Fitting a minibinder to a GNAT family acetyltransferase

The surface in question had two sides. On one, helices and their connecting loop carried several arginines among nonpolar side chains. On the other, strands, loops and the start of a helix presented leucine, tryptophan and a mixture of polar and acidic groups. It belonged to our target, a GNAT family N-acetyltransferase from Alphaproteobacteria.

The target sequence was: MFTFEPATVEDFDRLLQLRLRCMRESLERIGRFDEWRAYDRFRNSYRPHYTRLIMQPQGELAGCVAMGPADGDLRLEHFYIAPEQQGKGLGSAVLRQLLAEADAAALPIRLSVLQQSDAGRFYARHGFMQTGEDEWDVYYVRAPQAGGQPMEKQLR

The binder, a helical protein of 88 residues, began as: MSPRDSRRARALIRRLLALVREAKELPLSDAARMEEVREEFYRLYDEFLELVEGSGDERLQGALDRMEDFALIEIEERAAEVEEAARR

A model of the two together, with the target as the first chain:
């Protein structure tokens, strides 16, 4: 169970700390954590207008996702689920809700994943089709489905 | 970005993703190897980060974003599972 909350400019620090949780300890252990570098990277990528917080029922921030218009379609990016929240079906549940929104709008969703990563399998299970690739990325599109199905019937 | 830097960046990504695969396939009882994999991952990740910052290349910036959205999370999730198993 989760809810979406729209991200605001004030959520920047909260989201930054969520993303840093995994890497801070490990990079500090090898003497390589640089807080300014992490801040600068996230500031350059943060787009609050299209970003939503993924919230657990107890108010805990579990992740984020950005989805908004790009070139006539929807672009999905920065889909992040905190490690302690993974393995519980949360990512699939969030994605299914985003697919339902795209279906209601009759818009395709486009995204890309790293070359040679396993992330594409997750999206393929939810109806995304590979449309191309280059040296860095594999590109996917999911066409909207007419009539939409209840979320509980989508098992992929 | 130079062709040499591009090839180096791709090699780093391949190695980082191979470490993720190894971590996911490790037995939960093998905490020693999991720690070695995690340490090597972050060493290479830092090297990749320096390459991206030095290049100013938007494609490398995007690859780093996707690495952070995927590979770091997978490594830490597996490490946590191994640590949990070790407490039994």
């Amino acid at each position: 169970m989760f809810t979406f909350e729209p991200a605001t400019v004030e959520d920047f620090d909260r989201l930054l700390q969520l993303r840093l949780r995994c890497m801070r300890e490990s990079l500090e252990r090898i003497g390589r954590f640089d807080e300014w570098r992490a801040y600068d990277r996230f500031r350059n990528s943060y787009r609050p207008h299209y970003t939503r917080l993924i919230m657990q029922p107890q108010g805990e921030l579990a992740g984020c996702v950005a989805m908004g218009p790009a070139d006539g379609d929807l672009r999905l990016e920065h889909f992040y689920i905190a490690p302690e929240q993974q393995g519980k079906g949360l990512g699939s549940a969030v994605l299914r809700q985003l697919l339902a929104e795209a279906d209601a709008a009759a818009l395709p969703i486009r995204l890309s994943v790293l070359q040679q990563s396993d992330a594409g399998r997750f999206y393929a299970r939810h109806g995304f089709m590979q449309t191309g690739e280059d040296e860095w990325d594999v590109y996917y599109v999911r066409a909207p489905q007419a009539g939409g199905q209840p979320m509980e019937k989508q098992l992929r | 970005m130079s062709p040499r830097d591009s090839r180096r960046a791709r090699a780093l990504i391949r190695r980082l993703l191979a470490l993720v695969r190894e971590a996911k396939e490790l037995p939960l009882s093998d905490a020693a190897r999991m720690e070695e994999v995690r340490e090597e991952f972050y060493r290479l990740y830092d090297e990749f980060l320096e390459l991206v910052e030095g290049s100013g290349d938007e494609r490398l910036q995007g690859a780093l974003d996707r690495m952070e959205d995927f590979a770091l999370i997978e490594i830490e999730e597996r490490a946590a599972e191994v640590e949990e198993a070790a407490r039994r």

Every structure described here, and every gain, loss or tie, was estimated by computation rather than measured. In each round, a script made one or more swaps in the best binder so far, which we will call the incumbent.

1. We began with F70E, in the binder's third helix. The starting design could not be placed reliably on the target, so Phe70 had no assignable partners. In the F70E variant, predicted recognition of the target improved, and it became the incumbent. Glu70 only grazed the target's Val113, Ser117 and Ala119. A carboxylate may have suited this partly polar spot better than an aromatic ring, though such faint contacts explained little.

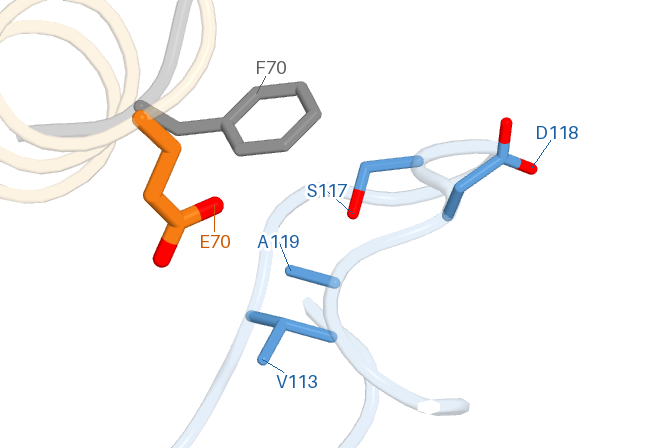
F70E beside target Val113, Ser117, Asp118 and Ala119, with the old side chain gray, the new one orange and the target's residues blue. The close-ups each come from a single predicted structure, whose polar contacts are dashed; the text goes by what most predictions agree on, which may be fewer bonds.

2. Next came L44A, L49Y and Q61E together. Binder Leu44 had no consistent target partner, Leu49 rested against target Arg37, and Gln61 brushed target Arg41. Under these swaps, computed affinity went up, and all were carried forward. The binder shifted position, with Tyr49 lying against target Arg32 and Arg37, and Glu61 making a salt bridge and a backbone hydrogen bond with target Arg41. Aromatic rings and acids both pair well with arginine, which may explain the gain, but no swap could be credited individually.

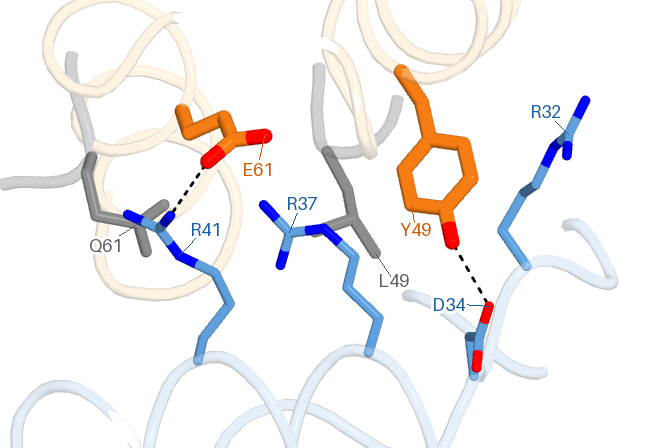
L49Y and Q61E with target Arg32, Asp34, Arg37 and Arg41.

3. L64M changed a third-helix leucine that leaned on target Arg37. As far as modelled binding went, the swap was beneficial, and it joined the incumbent. Met64 kept the same partner, while binder Tyr42 gained contact with target Arg29, and binder Glu68 with target Met23. A longer, unbranched side chain perhaps let the surrounding interface settle more comfortably.

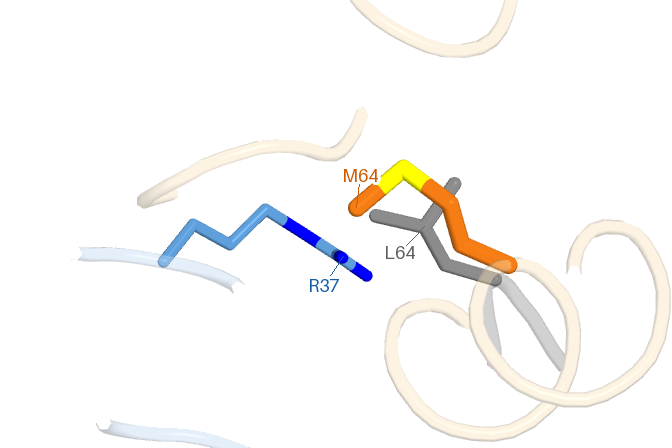
L64M next to target Arg37.

4. E70P replaced a glutamate that by now sat against target Val113 and Leu114, hydrogen bonding to the Leu114 backbone and to Ser117. The predicted interaction lost a great deal of strength against the incumbent, so Glu70 stayed. Pro70 made no lasting contact with the target. Proline's side chain cannot form those hydrogen bonds, and it tends to distort helices, so either effect could have contributed.

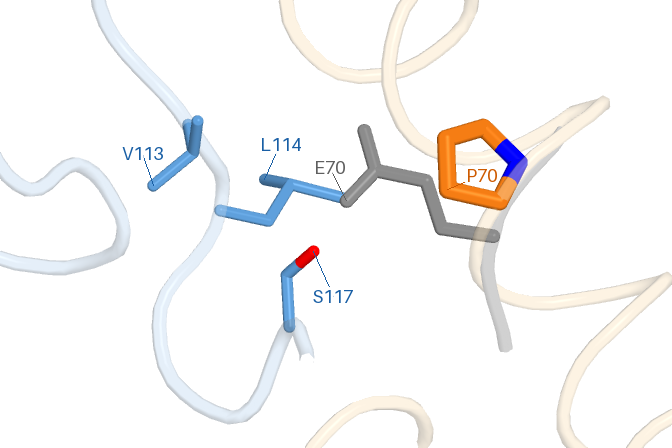
E70P with target Val113, Leu114 and Ser117.

5. Over in the first helix, L17M altered a leucine nestled against target Leu114, Gln115 and Trp136. With L17M in place, binding was predicted to be weaker than for the incumbent, and the swap was dropped. Met17 still touched Gln115 and Trp136 but no longer Leu114, and binder Glu68 lost its salt bridge to target Arg19. Leucine's branched shape probably filled this largely nonpolar patch better.

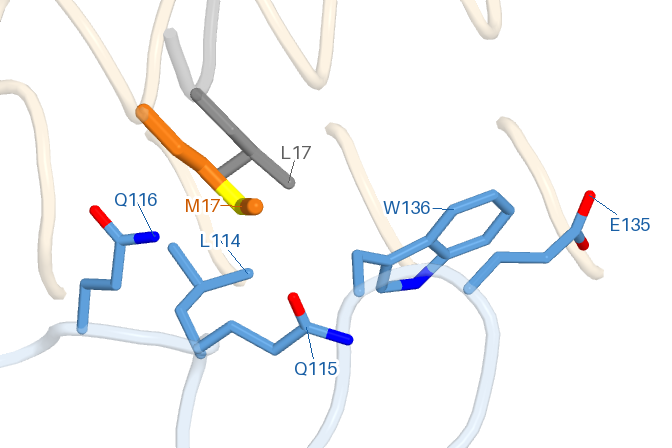
L17M among target Leu114, Gln115, Gln116, Glu135 and Trp136.

6. This round combined R38N, D46T and E68N. In the second helix, binder Arg38 lay near the similarly charged target Arg29, and Asp46 formed a salt bridge with target Arg32. Binder Glu68 bridged to target Arg19 and Arg37 and touched Met23 and Leu27. The computed verdict was probably a far worse binder, and the incumbent stood. Asn38 skimmed Arg29, Thr46 merely rested on Arg32, and Asn68 retained only Met23. Losing acids opposite arginines was a plausible cause, although the round could not show which swap mattered.

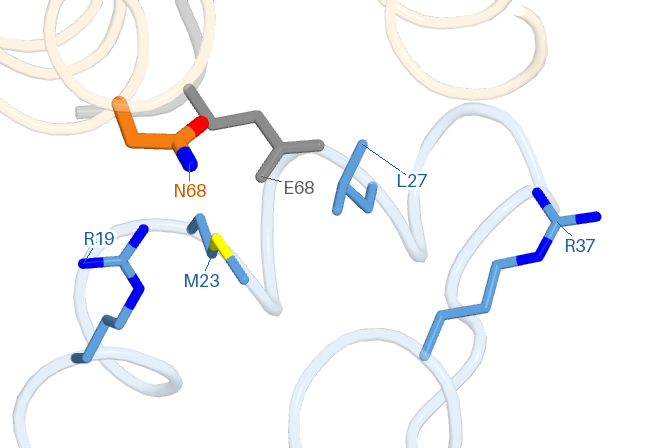
E68N with target Arg19, Met23, Leu27 and Arg37.

7. D69R reversed the charge of a third-helix aspartate that paired with target Arg19 and hydrogen bonded to target Tyr80. In this variant, modelled recognition was poorer than in the incumbent, which kept Asp69. Arg69 still lay against Tyr80 and found a hydrogen bond to target His78, but it put positive charge beside Arg19. Trading attraction for repulsion likely outweighed the new bond.

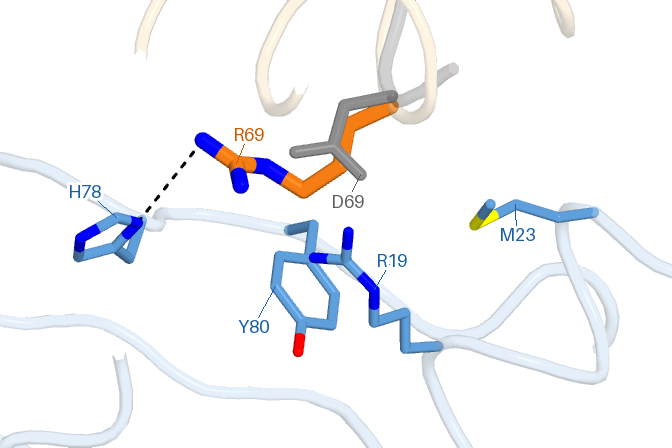
D69R near target Arg19, Met23, His78 and Tyr80.

8. Y45R, M67F and L72H changed residues with mostly nonpolar partners. Binder Tyr45 met target Ile30, Met67 met target Leu114, and Leu72 met target Ser26 and Leu27. Under these swaps, predicted affinity fell sharply, and none was kept. Arg45 scarcely reached Leu27, Phe67 remained on Leu114, and His72 moved to target Met23. Polar replacements at binder positions 45 and 72 may have spoiled the hydrophobic fit, though the bulkier Phe67 could also have played a part.

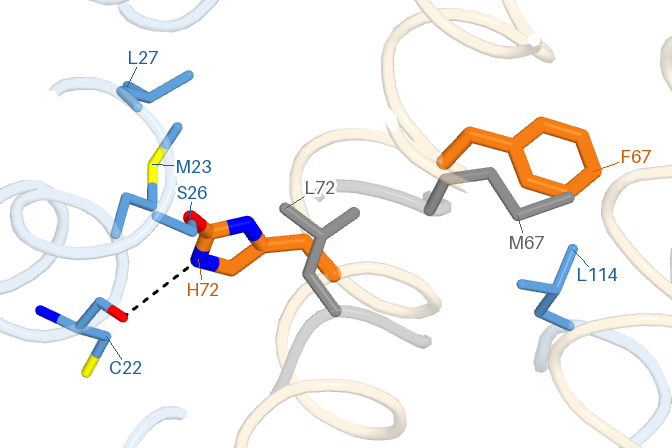
L72H and M67F with target Cys22, Met23, Ser26, Leu27 and Leu114.

9. Then came R10E, D46L and Y49K. Arg10, in the binder's first helix, had a salt bridge to target Glu135 and lay along Trp136. Binder Asp46 paired with target Arg32, while Tyr49 covered target Arg32 and Arg37. For predicted binding, the combination was severely detrimental, and it was discarded. No dependable placement emerged, so there were no new contacts to inspect. Putting an acid near Glu135 and a lysine near arginines, while removing another salt bridge, presumably upset the charge match on both sides.

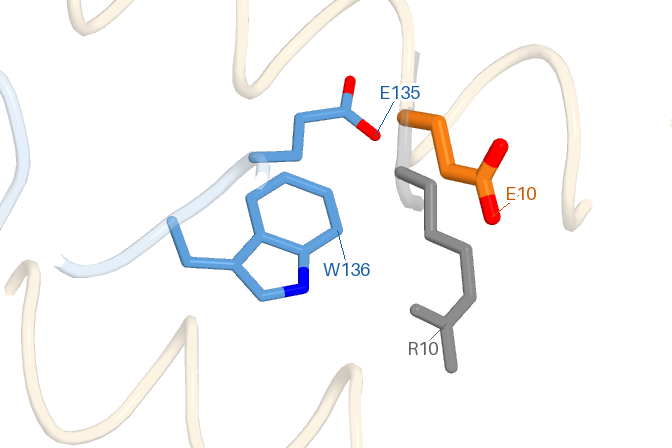
R10E with target Glu135 and Trp136.

10. E61K acted alone on the third-helix glutamate that formed a salt bridge with target Arg41. The modelled interaction lost strength against the incumbent, so Glu61 remained. Lys61 found no stable partner, and binder Glu50 switched its salt bridge from target Arg32 to Arg37. This isolated swap suggested that the arginine-rich helix preferred a negative charge here to a positive one.

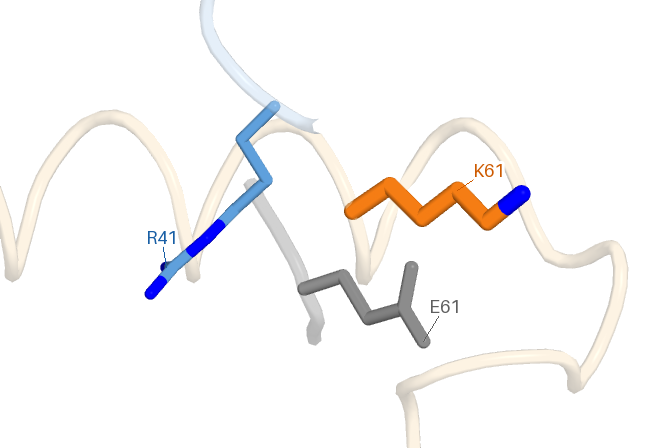
E61K beside target Arg41.

11. R10K, K24F and E74D arrived together. Binder Arg10 engaged target Glu135 and Trp136, while Lys24 bonded to the target's Gln116 backbone and paired with Asp118. Binder Glu74 hydrogen bonded to target Ser117 and the Asp118 backbone. With these swaps in place, expected binding was about the same as for the incumbent, which stayed. Lys10 preserved the Glu135 salt bridge, Phe24 lay against target Asp118 and Arg121, and Asp74 kept the backbone bond. The conservative swaps retained their charges, and new packing may have offset the lost contacts.

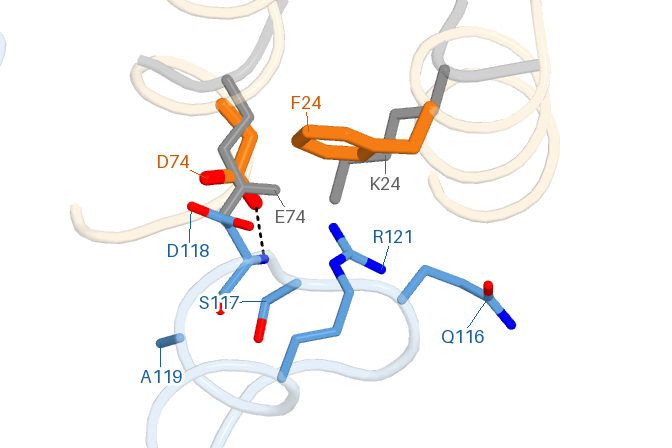
E74D and K24F with target Gln116, Ser117, Asp118, Ala119 and Arg121.

12. M64Q revisited the binder methionine resting on target Arg37. The prediction read as probably a neutral change, and Met64 was retained. Gln64 hydrogen bonded to target Arg41 instead, while binder Glu68 lost its bridge to target Arg19. Glutamine and methionine are both flexible and of similar length, so reach may have mattered more here than hydrophobicity.

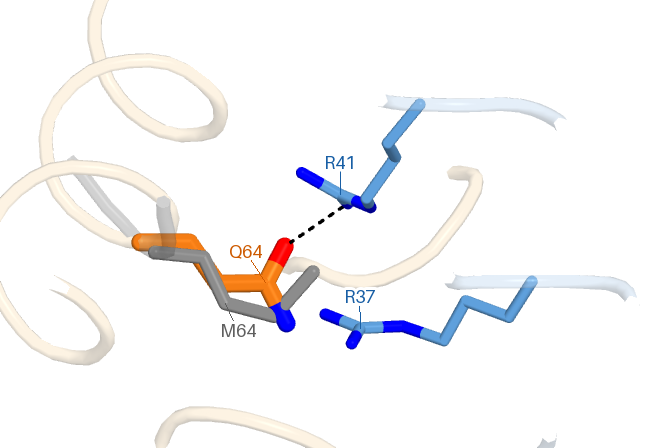
M64Q with target Arg37 and Arg41.

13. This round brought D46R, Y49D and D69S. Binder Asp46 had paired with target Arg32, Tyr49 had covered target Arg32 and Arg37, and Asp69 had held target Arg19 and Tyr80. Predicted recognition was much poorer than in the incumbent, and the variant was set aside. Asp49 formed salt bridges with target Arg32, Arg37 and Arg41, Arg46 bonded to the target's Ile30 backbone, and Ser69 simply touched Tyr80. The new salt bridges looked attractive, yet they apparently could not repay the combined loss of the original acids and the aromatic ring.

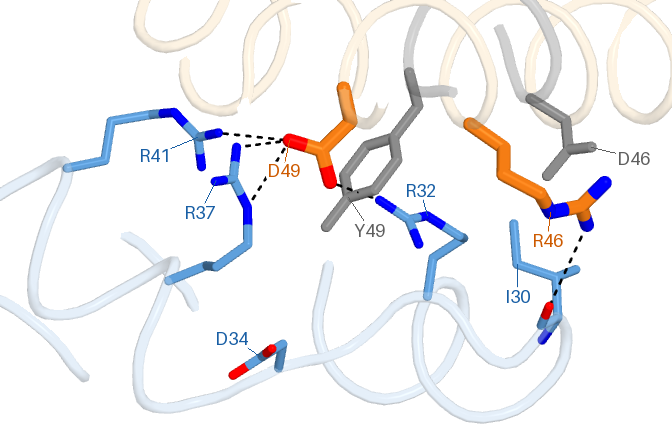
Y49D and D46R among target Ile30, Arg32, Asp34, Arg37 and Arg41.

14. E68N, E76D and E77N all fell in the third helix. Binder Glu68 bridged to target Arg19 and Arg37 and touched Met23 and Leu27, Glu76 grazed target Ser26 and Arg29, and Glu77 sat near the likewise negative target Asp118. Under these swaps, computed affinity rose, giving a new incumbent. Asn68 rested on Leu27, Asp76 gained a hydrogen bond to Ser26 and a salt bridge to Arg29, and Asn77 had no persistent partner. A better-placed acid and relief from repulsion were plausible reasons. Since E68N also appeared in round 6, its own effect remained unresolved.

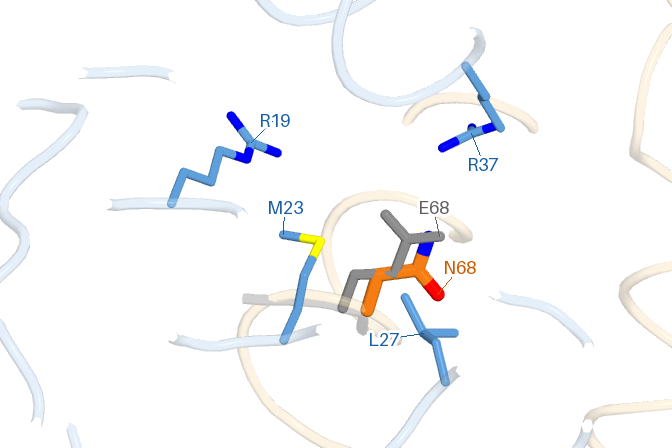
E68N beside target Arg19, Met23, Leu27 and Arg37.

15. Y49A, E53S and E61D were tried on that design. Binder Tyr49 lay on target Arg32, while Glu61 and the loop residue Glu53 both paired with target Arg37, Glu53 also sitting near target Asp34. As far as predicted binding went, the set was detrimental, and it was not adopted. Ala49 touched Arg37, Ser53 had no regular contact, and Asp61 bridged to target Arg41. Binder Tyr42 also lost target Arg29, and Tyr45 lost target Ile30. Thinner aromatic packing and less charge pairing at Arg37 may together have been responsible.

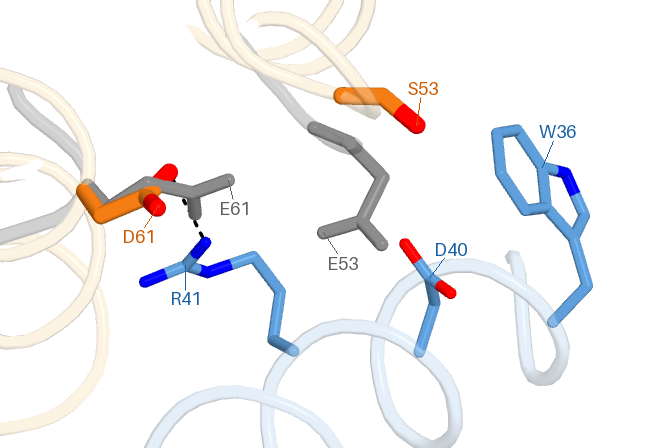
E61D and E53S with target Trp36, Asp40 and Arg41, the old binder laid onto the new pose.

The best design overall came from round 14 and was predicted to bind far better than the start. It carried F70E, L44A, L49Y, Q61E, L64M, E68N, E76D and E77N.

Its sequence was: MSPRDSRRARALIRRLLALVREAKELPLSDAARMEEVREEFYRAYDEFYELVEGSGDERLEGAMDRMNDEALIEIDNRAAEVEEAARR

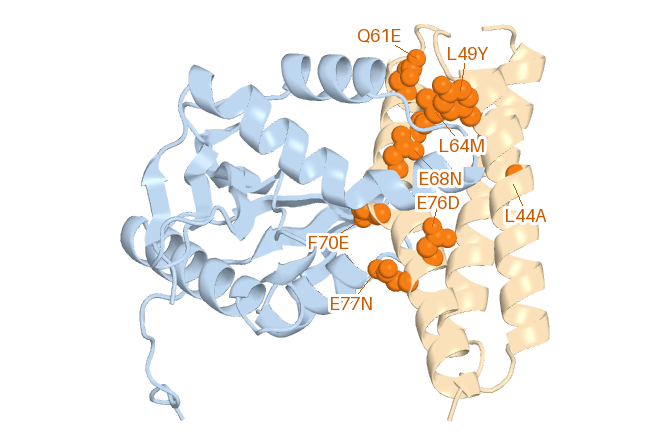
The whole final complex, with the target pale blue, the binder pale orange and side chains that differ from the start as orange spheres.

So what did this target want? The predictions favored acids facing its arginines: binder Glu61 near target Arg37 and Arg41, and Asp69 at target Arg19. Binder Asp46 at target Arg32 and Asp76 at target Arg29 fitted the same pattern, though they were tested only in combinations. Across the site, the predictions favored glutamate at binder position 70, hydrogen bonding to target Ser117 and the Leu114 backbone, and more tentatively a positive residue at position 10, opposite target Glu135.

For packing, they favored binder Leu17 against target Leu114 and Trp136, and a flexible methionine or glutamine at position 64. Grouped swaps also pointed to keeping binder Tyr45 and Leu72 around target Ile30 and Leu27, and Tyr49 over target Arg32. The things to avoid, by these predictions, were positive charges opposite the arginines, proline at position 70, and giving up established packing and charge pairs merely to draw new salt bridges.